Interviewer: Which surface of the target, an M48 family metallopeptidase from Atopobiaceae, does this nanobody cover? Here are the sequences, each numbered sequentially rather than by an antibody scheme.

Target: MAGSSRCPGAPPPDEVYRAEVARRLPEVAARMERAVGARASGWQLRAMSTRWGSCTPGTGRIRINVRLAAYPPACLDYVVAHELTHLLEPGHGERFHVLLARAYPDERAIRALLRRPPHDVAATDSFPAGNTHETAAG

Starting nanobody: QVQLQESGGGLVQAGGSLRLSCAASGSTLSLYSMGWYRQAPGKQRELVAVIFKGRTYYADSVKGRFTISRDNAKNTVYLQMDSLRPEDTAVYYCNAHNDLNILRQYWGQGTQVTVSS

Predicted starting complex, target first:
């Protein structure tokens, strides 16, 4: 058992991931709503197979994938900021990226992490210091 | 809105047992995901157990020793803790959140569990 970053058991169930994202989300959502300048009408957690999040602009509801708990903390920050930005701009053109950069200026590294399986990236905990949730609000 | 009150903590010798209770008022717990978390001094709060829609899940460190359960008639969630060890010493917190709006989360004030060797 010892000596490998991979445990021989199964990955945590989605319900464990759900509990972990639920614990973090109130702070992340509040911080990113301020940074983006948009406020969601409600937040839900879902296990999603093809998306990290979604936004229904007509109602203002945002859904966040529970499996983000298996990724470095900055990945949740990014996805929350990304979905909040859809409240202001539904597409992914230039205006979307300008608005997103208010909250998350350098998305390239995070997007690369999110394309990889979580097992390969779980040990990556260093990301640019700043006003992340790990360094406290400020 | 929802208020959570933990009870049942205390001092116990290693190998002993405790049962924590989390009573809710203001809403029906059966609609909520409920969890127990713990925080030892100088450490981050960590998940212990979760119950949601009849499904239960445990942290590896407590699996087989702790049991979460729900009594909807009493609007109460329990954590039965058996075979306690000194490393289980922590403040234990009950948490509830609604699936439809996750930002509305409720926490109890915590109950201290101390396991002496």
């Amino acid at each position: 058992m010892a000596g490998s970053s991979r445990c021989p058991g199964a990955p945590p169930p989605d319900e464990v991931y759900r509990a972990e994202v639920a614990r973090r989300l109130p702070e992340v959502a509040a911080r990113m709503e301020r940074a983006v300048g948009a406020r969601a009408s409600g937040w839900q957690l879902r296990a999603m197979s093809t998306r990290w999040g979604s936004c229904t602009p007509g109602t203002g509801r945002i859904r966040i994938n529970v499996r983000l708990a298996a990724y470095p903390p900055a990945c949740l920050d990014y996805v929350v900021a990304h979905e909040l930005t859809h409240l202001l701009e539904p597409g992914h053109g230039e205006r979307f990226h300008v608005l997103l950069a208010r909250a998350y200026p350098d998305e390239r590294a995070i997007r690369a992490l999110l394309r990889r399986p979580p097992h390969d990236v779980a040990a990556t905990d260093s990301f640019p210091a700043g006003n992340t949730h790990e360094t406290a609000a400020g | 809105q929802v208020q959570l009150q933990e009870s049942g903590g205390g001092l116990v010798q290693a190998g002993g047992s405790l049962r924590l209770s989390c009573a809710a008022s203001g809403s029906t717990l059966s609609l909520y995901s409920m969890g127990w978390y713990r925080q030892a001094p100088g450490k981050q709060r960590e998940l212990v157990a979760v119950i949601f829609k009849g499904r239960t899940y445990y942290a590896d460190s407590v699996k087989g020793r702790f049991t979460i359960s729900r009594d909807n008639a009493k609007n109460t969630v329990y954590l039965q803790m058996d075979s306690l060890r000194p490393e289980d010493t922590a403040v234990y917190y009950c948490n509830a959140h609604n699936d439809l709006n996750i930002l509305r989360q409720y926490w109890g004030q915590g109950t201290q569990v101390t396991v002496s060797s």

Designer: It covers a helical face running from the target's Glu15 to Ala29, plus a strand from Trp43 to Leu45. The nanobody's CDR2 lies near Glu15, its framework meets the middle of the helix, and CDR3 spans helix and strand. All structures and binding effects here are computed, not measured.

Interviewer: What does R55G do? The binder's Arg55, in CDR2, forms a salt bridge with the target's Glu15.

Designer: It is expected to reduce affinity, so the starting design remains the running best. The model finds no reliable pose for this candidate. Glycine removes the positive charge and loosens the backbone, and either could matter.

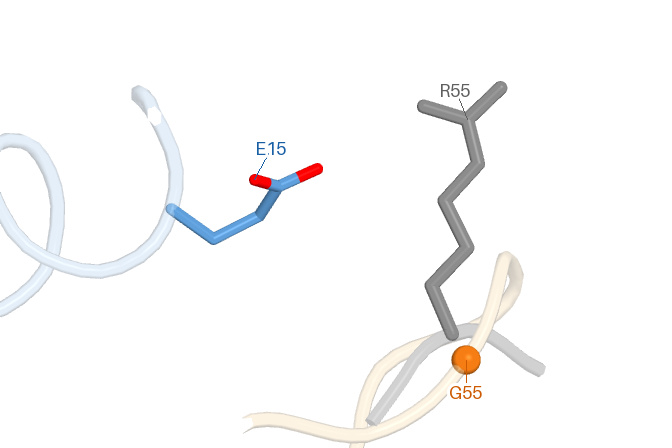
R55G beside the target's Glu15, with the old side chain in gray, the new one in orange and target residues in blue. Throughout, dashed lines are the polar contacts of just the one model drawn; the text goes by what most predictions agree on, which may be fewer bonds.

Interviewer: And H97A? In CDR3, His97 hydrogen-bonds to the target's Arg18 and rests against its Ala22.

Designer: That is expected to enhance affinity, and it becomes the running best. Ala97 has no lasting contact with the target. Elsewhere in the loop, Asn101 now meets the target's Gly42, while Leu100 loses a backbone hydrogen bond to its Arg61. The loop may settle more comfortably without histidine, though the contacts don't establish why.

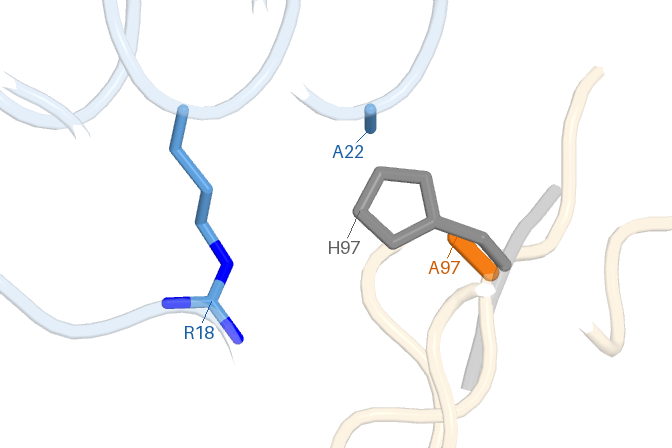
H97A with the target's Arg18 and Ala22.

Interviewer: With Ala97 in place, what about Q105T? The binder's Gln105 hydrogen-bonds to the backbone of the target's Ala22.

Designer: The candidate is much less likely to bind, by the model, and has no dependable pose. Threonine is polar too, but probably too short to reach that backbone.

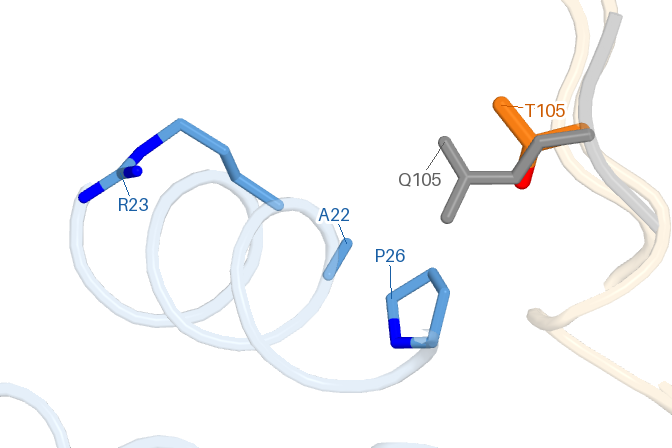
Q105T near the target's Ala22, Arg23 and Pro26.

Interviewer: How does I102F fare? Ile102 in CDR3 nestles among the target's Ala22, Leu25, Trp43 and Leu45, and pairs backbone to backbone with Trp43.

Designer: It is expected to hurt badly, and the binder can't be placed with confidence. Phenylalanine is still hydrophobic, but its rigid ring may not fit the space between helix and strand.

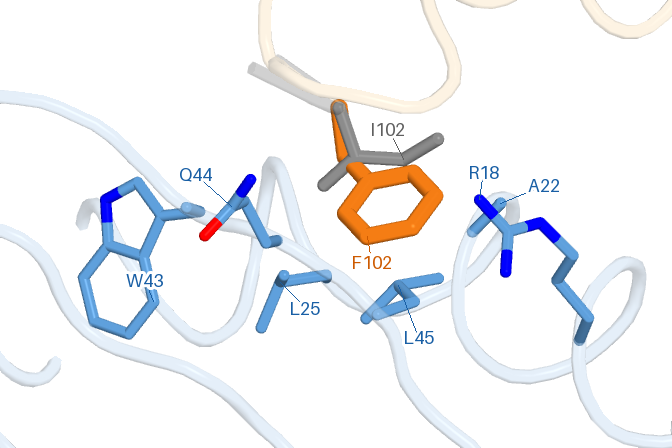
I102F laid onto the earlier design's pose, among the target's Ala22, Leu25, Trp43 and Leu45.

Interviewer: In the same loop, Asp99 makes salt bridges with the target's Arg18 and Arg46. What happens with D99P?

Designer: The candidate is far inferior by the score, and its pose is uncertain. Proline removes the negative charge and restricts the backbone, so the cause could be electrostatics, loop shape or both.

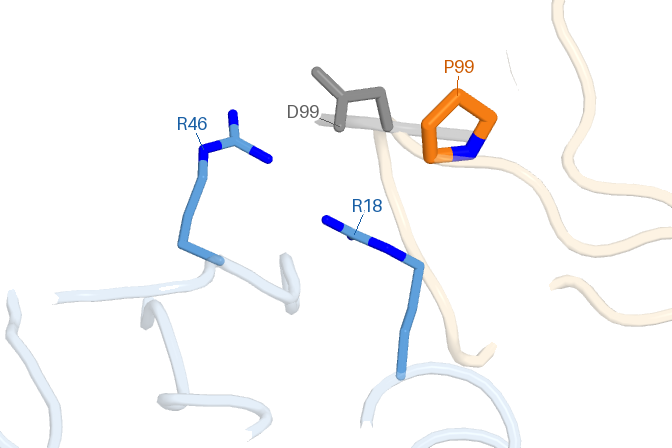
D99P with the target's Arg18 and Arg46.

Interviewer: Take R55S+Y57F+L100F+I102D. Arg55 pairs with the target's Glu15, while Tyr57 hydrogen-bonds to Glu15 and lies against it and Pro13. Leu100 grazes the target's Trp43 and Gln44, and Ile102 sits between helix and strand.

Designer: Together they are expected to reduce affinity sharply, and no convincing pose emerges. Burying aspartate among hydrophobic residues is plausibly costly, as is removing the groups that bond to Glu15, but no single substitution can be blamed.

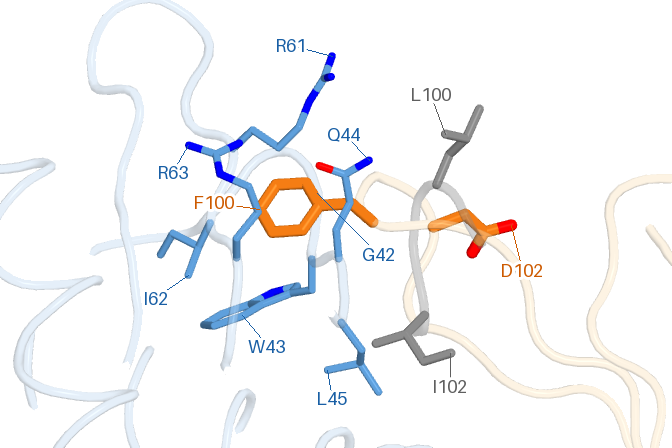
L100F+I102D laid onto the earlier design's pose, near the target's Trp43, Gln44, Leu45 and Arg61.

Interviewer: What about Q105N, which changes the residue bonded to the backbone of the target's Ala22 from one amide to another?

Designer: This is expected to hurt a great deal, and the placement is unreliable. Asparagine has the same functional group but is one carbon shorter. Taken with threonine, that suggests the position needs reach as well as polarity.

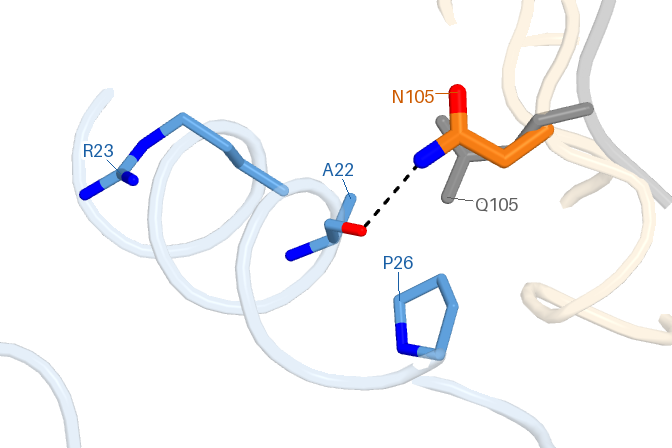
Q105N beside the target's Ala22, Arg23 and Pro26.

Interviewer: Consider Y57R+D99Y+L103Y+Q105M. On the target, Tyr57 contacts Pro13 and Glu15, Asp99 pairs with Arg18 and Arg46, Leu103 lies against Leu25, Pro26, Ala29 and Trp43, and Gln105 bonds to Ala22.

Designer: By the model, this candidate is far less likely to bind, and it has no trustworthy pose. Methionine can't donate glutamine's hydrogen bond, and tyrosine may crowd the patch that Leu103 covers, but the effects can't be separated. The running best still carries only H97A.

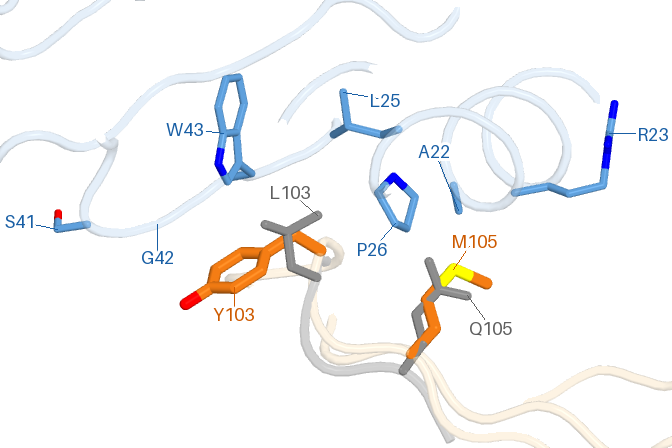
L103Y+Q105M laid onto the earlier design's pose, near the target's Ala22, Leu25, Pro26 and Trp43.

Interviewer: In CDR2, Phe52 only brushes the target's Arg18. What does F52R do?

Designer: It is superior by the score and joins H97A in the running best. Arg52 forms a salt bridge with the target's Glu15 and lies along Arg18, despite their like charges. The binder's Asp60 also gains a salt bridge with the target's Arg6, while Asp99 loses the one with Arg46. The pairing with Glu15 probably helps outweigh the nearby repulsion.

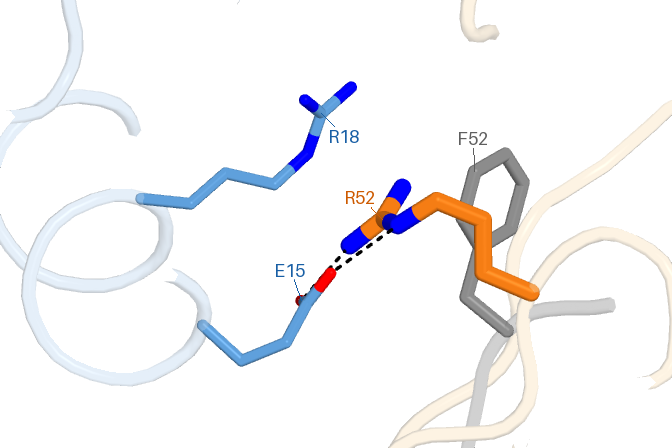
F52R with the target's Glu15 and Arg18.

Interviewer: The binder's Ala97 makes no consistent contact. How does A97Y compare?

Designer: Predicted affinity is about the same, so alanine stays. Tyr97 rests on the target's Ala22, the framework's Tyr37 picks up Ala19 and Arg23, and Gln105 meets Pro26. However, Asn101 and Ile102 lose their hydrogen bonds to the backbone of Trp43. Gains on the helix seem to offset losses on the strand.

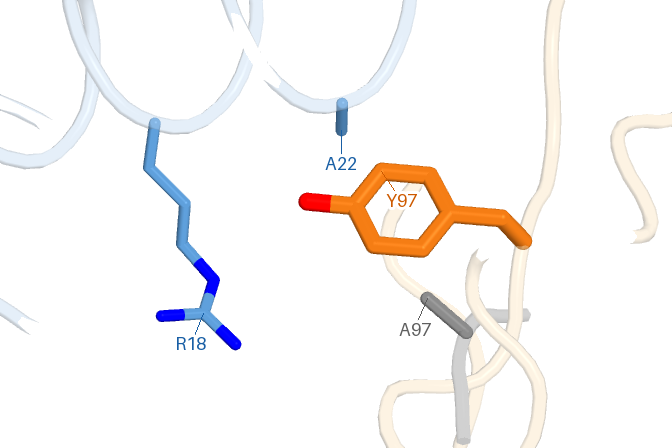
A97Y with the target's Arg18 and Ala22.

Interviewer: In the running best, Asn101 touches the target's Gly42 and hydrogen-bonds to the backbone of Trp43. What about N101I?

Designer: A large drop in affinity is expected, and the model can't settle on a pose. Isoleucine's side chain can't hydrogen-bond, and its branching may not suit this bend of CDR3.

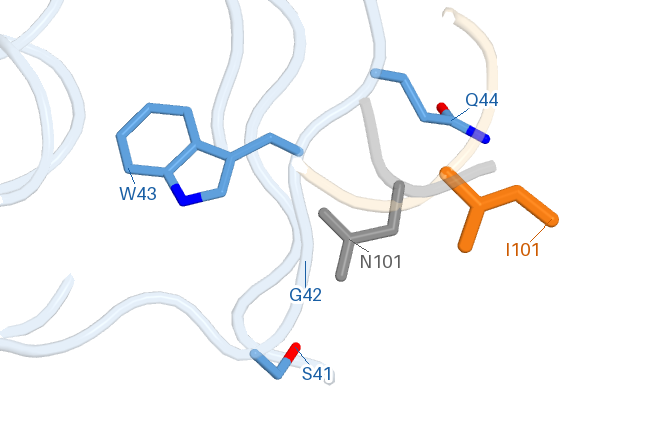
N101I beside the target's Ser41, Gly42, Trp43 and Gln44.

Interviewer: And N101R, replacing that same asparagine beside the target's Gly42 and Trp43?

Designer: It is much inferior by the score, again without a credible pose. Arginine can donate hydrogen bonds, but it is long and charged. Both results suggest that a compact polar residue suits this spot.

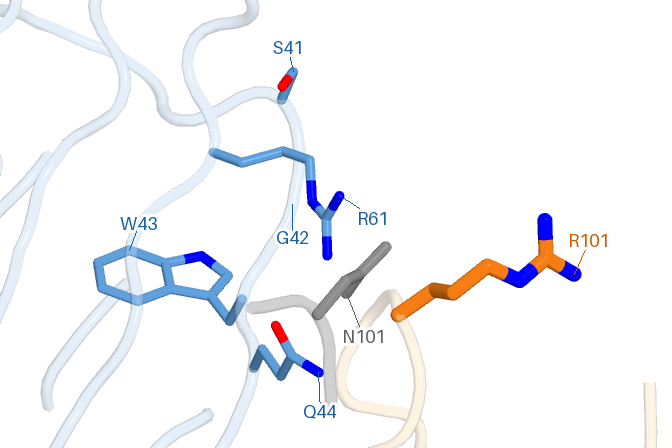
N101R near the target's Gly42, Trp43, Gln44 and Arg61.

Interviewer: What of R52Y? Arg52 currently pairs with the target's Glu15 and lies along Arg18.

Designer: That is expected to hurt, so arginine stays. Tyr52 still contacts Arg18, but the salt bridge is gone and the binder shifts. Tyr57 loses touch with Glu15, and Asp60 with Arg6. Arginine outscores both phenylalanine and tyrosine here, which points to the value of its charge.

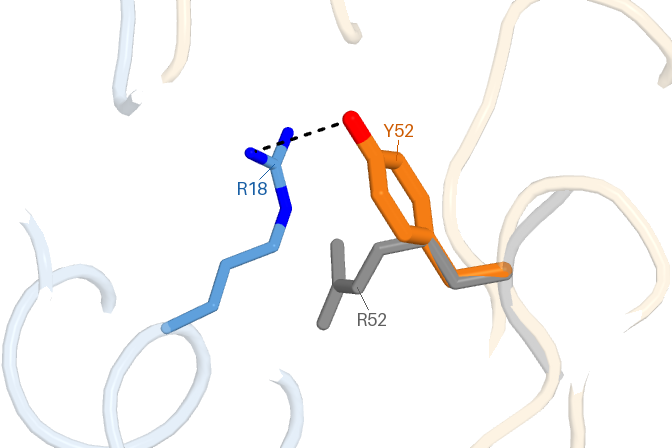
R52Y beside the target's Arg18, with the old binder laid onto the new pose.

Interviewer: How about S33V+Y57N+A97Y+D99E? Ser33 in CDR1 and Ala97 have no stable contacts, Tyr57 lies against the target's Glu15, and Asp99 pairs with its Arg18.

Designer: This candidate is more likely to bind, by the model, and becomes the running best, keeping Arg52. The pose shifts. Val33 makes no regular contact, Asn57 stays against Glu15, Tyr97 meets Ala22, and Glu99 only skims Trp43, with no salt bridge. Tyr37 gains Ala19 and Arg23, and Leu103 gains Ala29. Asn101 and Ile102 give up their hydrogen bonds to Trp43, and Ile102 its packing there. A better fit along the helix may be responsible, but A97Y alone made little difference, so the credit belongs to the combination.

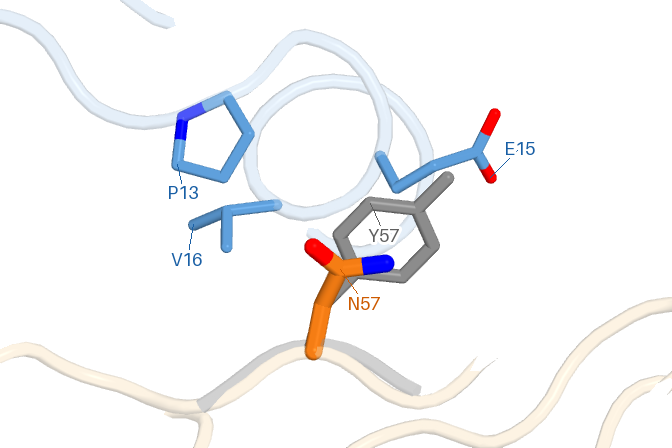
Y57N near the target's Pro13, Glu15 and Val16, with the old binder laid onto the new pose.

Interviewer: On that design, what does V50L+R52Q+N57G+Y58L do in CDR2? Val50 touches the target's Ala19, Arg52 engages Glu15 and Arg18, Asn57 rests on Glu15, and Tyr58 grazes Val16.

Designer: It is expected to reduce affinity greatly and isn't kept. Leu50 reaches both Val16 and Ala19, but Gln52, Gly57 and Leu58 make no persistent contacts. Tyr37 and Leu47 lose their hold on Ala19, and Leu103 on Ala29. Losing the charge at 52 could contribute, as it seems to with tyrosine, though this candidate doesn't isolate it.

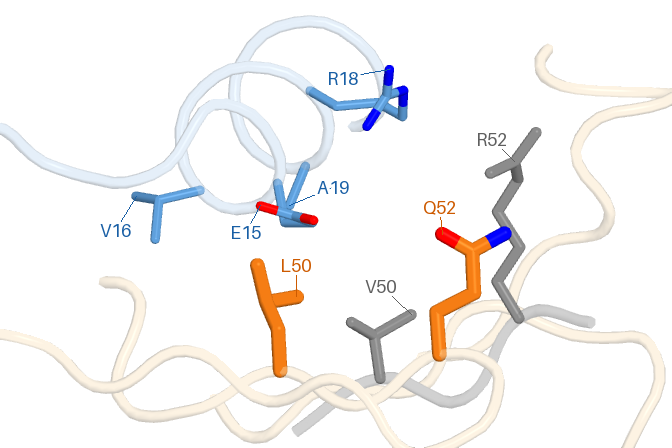
V50L+R52Q with the target's Glu15, Val16, Arg18 and Ala19.

Interviewer: And E99V, where the binder's Glu99 has just a glancing contact with the target's Trp43?

Designer: By the score it is far inferior, so glutamate stays. Val99 makes no steady contact, and so small a change in contacts doesn't explain the result. Since proline also fares badly here, an acidic residue may support the loop's shape or complement the arginine-rich surface from a distance.

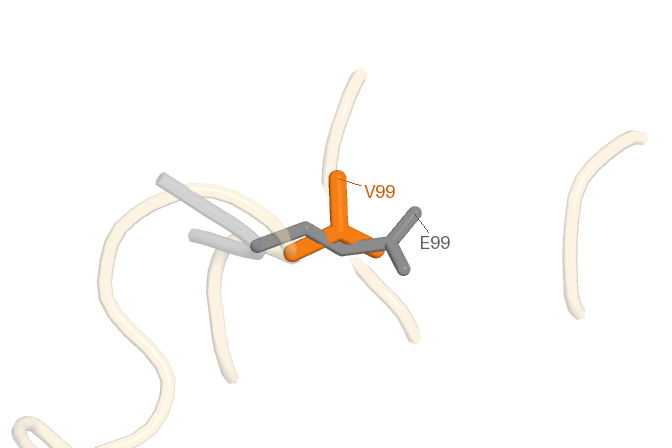
E99V, with no target residue close enough to be drawn.

Interviewer: Which design comes out best overall?

Designer: The one with S33V+F52R+Y57N+H97Y+D99E relative to the start. It is far superior by the score, and its interface is predicted with confidence.

Final nanobody: QVQLQESGGGLVQAGGSLRLSCAASGSTLSLYVMGWYRQAPGKQRELVAVIRKGRTNYADSVKGRFTISRDNAKNTVYLQMDSLRPEDTAVYYCNAYNELNILRQYWGQGTQVTVSS

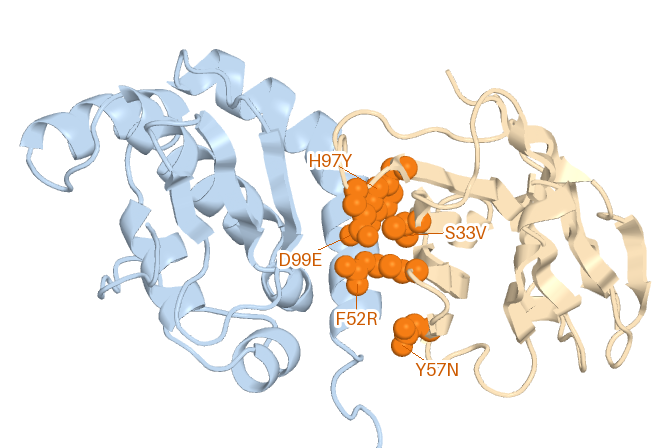
The whole final complex, with the target in pale blue, the binder in pale orange and side chains that differ from the start as orange spheres.

Interviewer: So what does this target want from a binder?

Designer: The predictions favor positive charge near the target's Glu15, especially Arg52, with Asn57 alongside and Arg55 retained. Along the helix, the binder's Leu47 and Val50 cover Ala19, Tyr97 covers Ala22, and Tyr37 and Trp107 lie against Arg23. Those framework and Val50 contacts are never tested individually.

In CDR3, they favor aliphatic side chains at 102 and 103 for the hydrophobic patch around the target's Ala22, Leu25, Ala29, Trp43 and Leu45. They also favor glutamine at 105, long enough to reach the helix backbone, asparagine at 101 and an acidic residue at 99, even where direct contact is slight.

They argue against glycine at 55, aromatics in place of Arg52, proline or valine at 99, bulkier residues at 101, phenylalanine at 102 and shorter side chains at 105.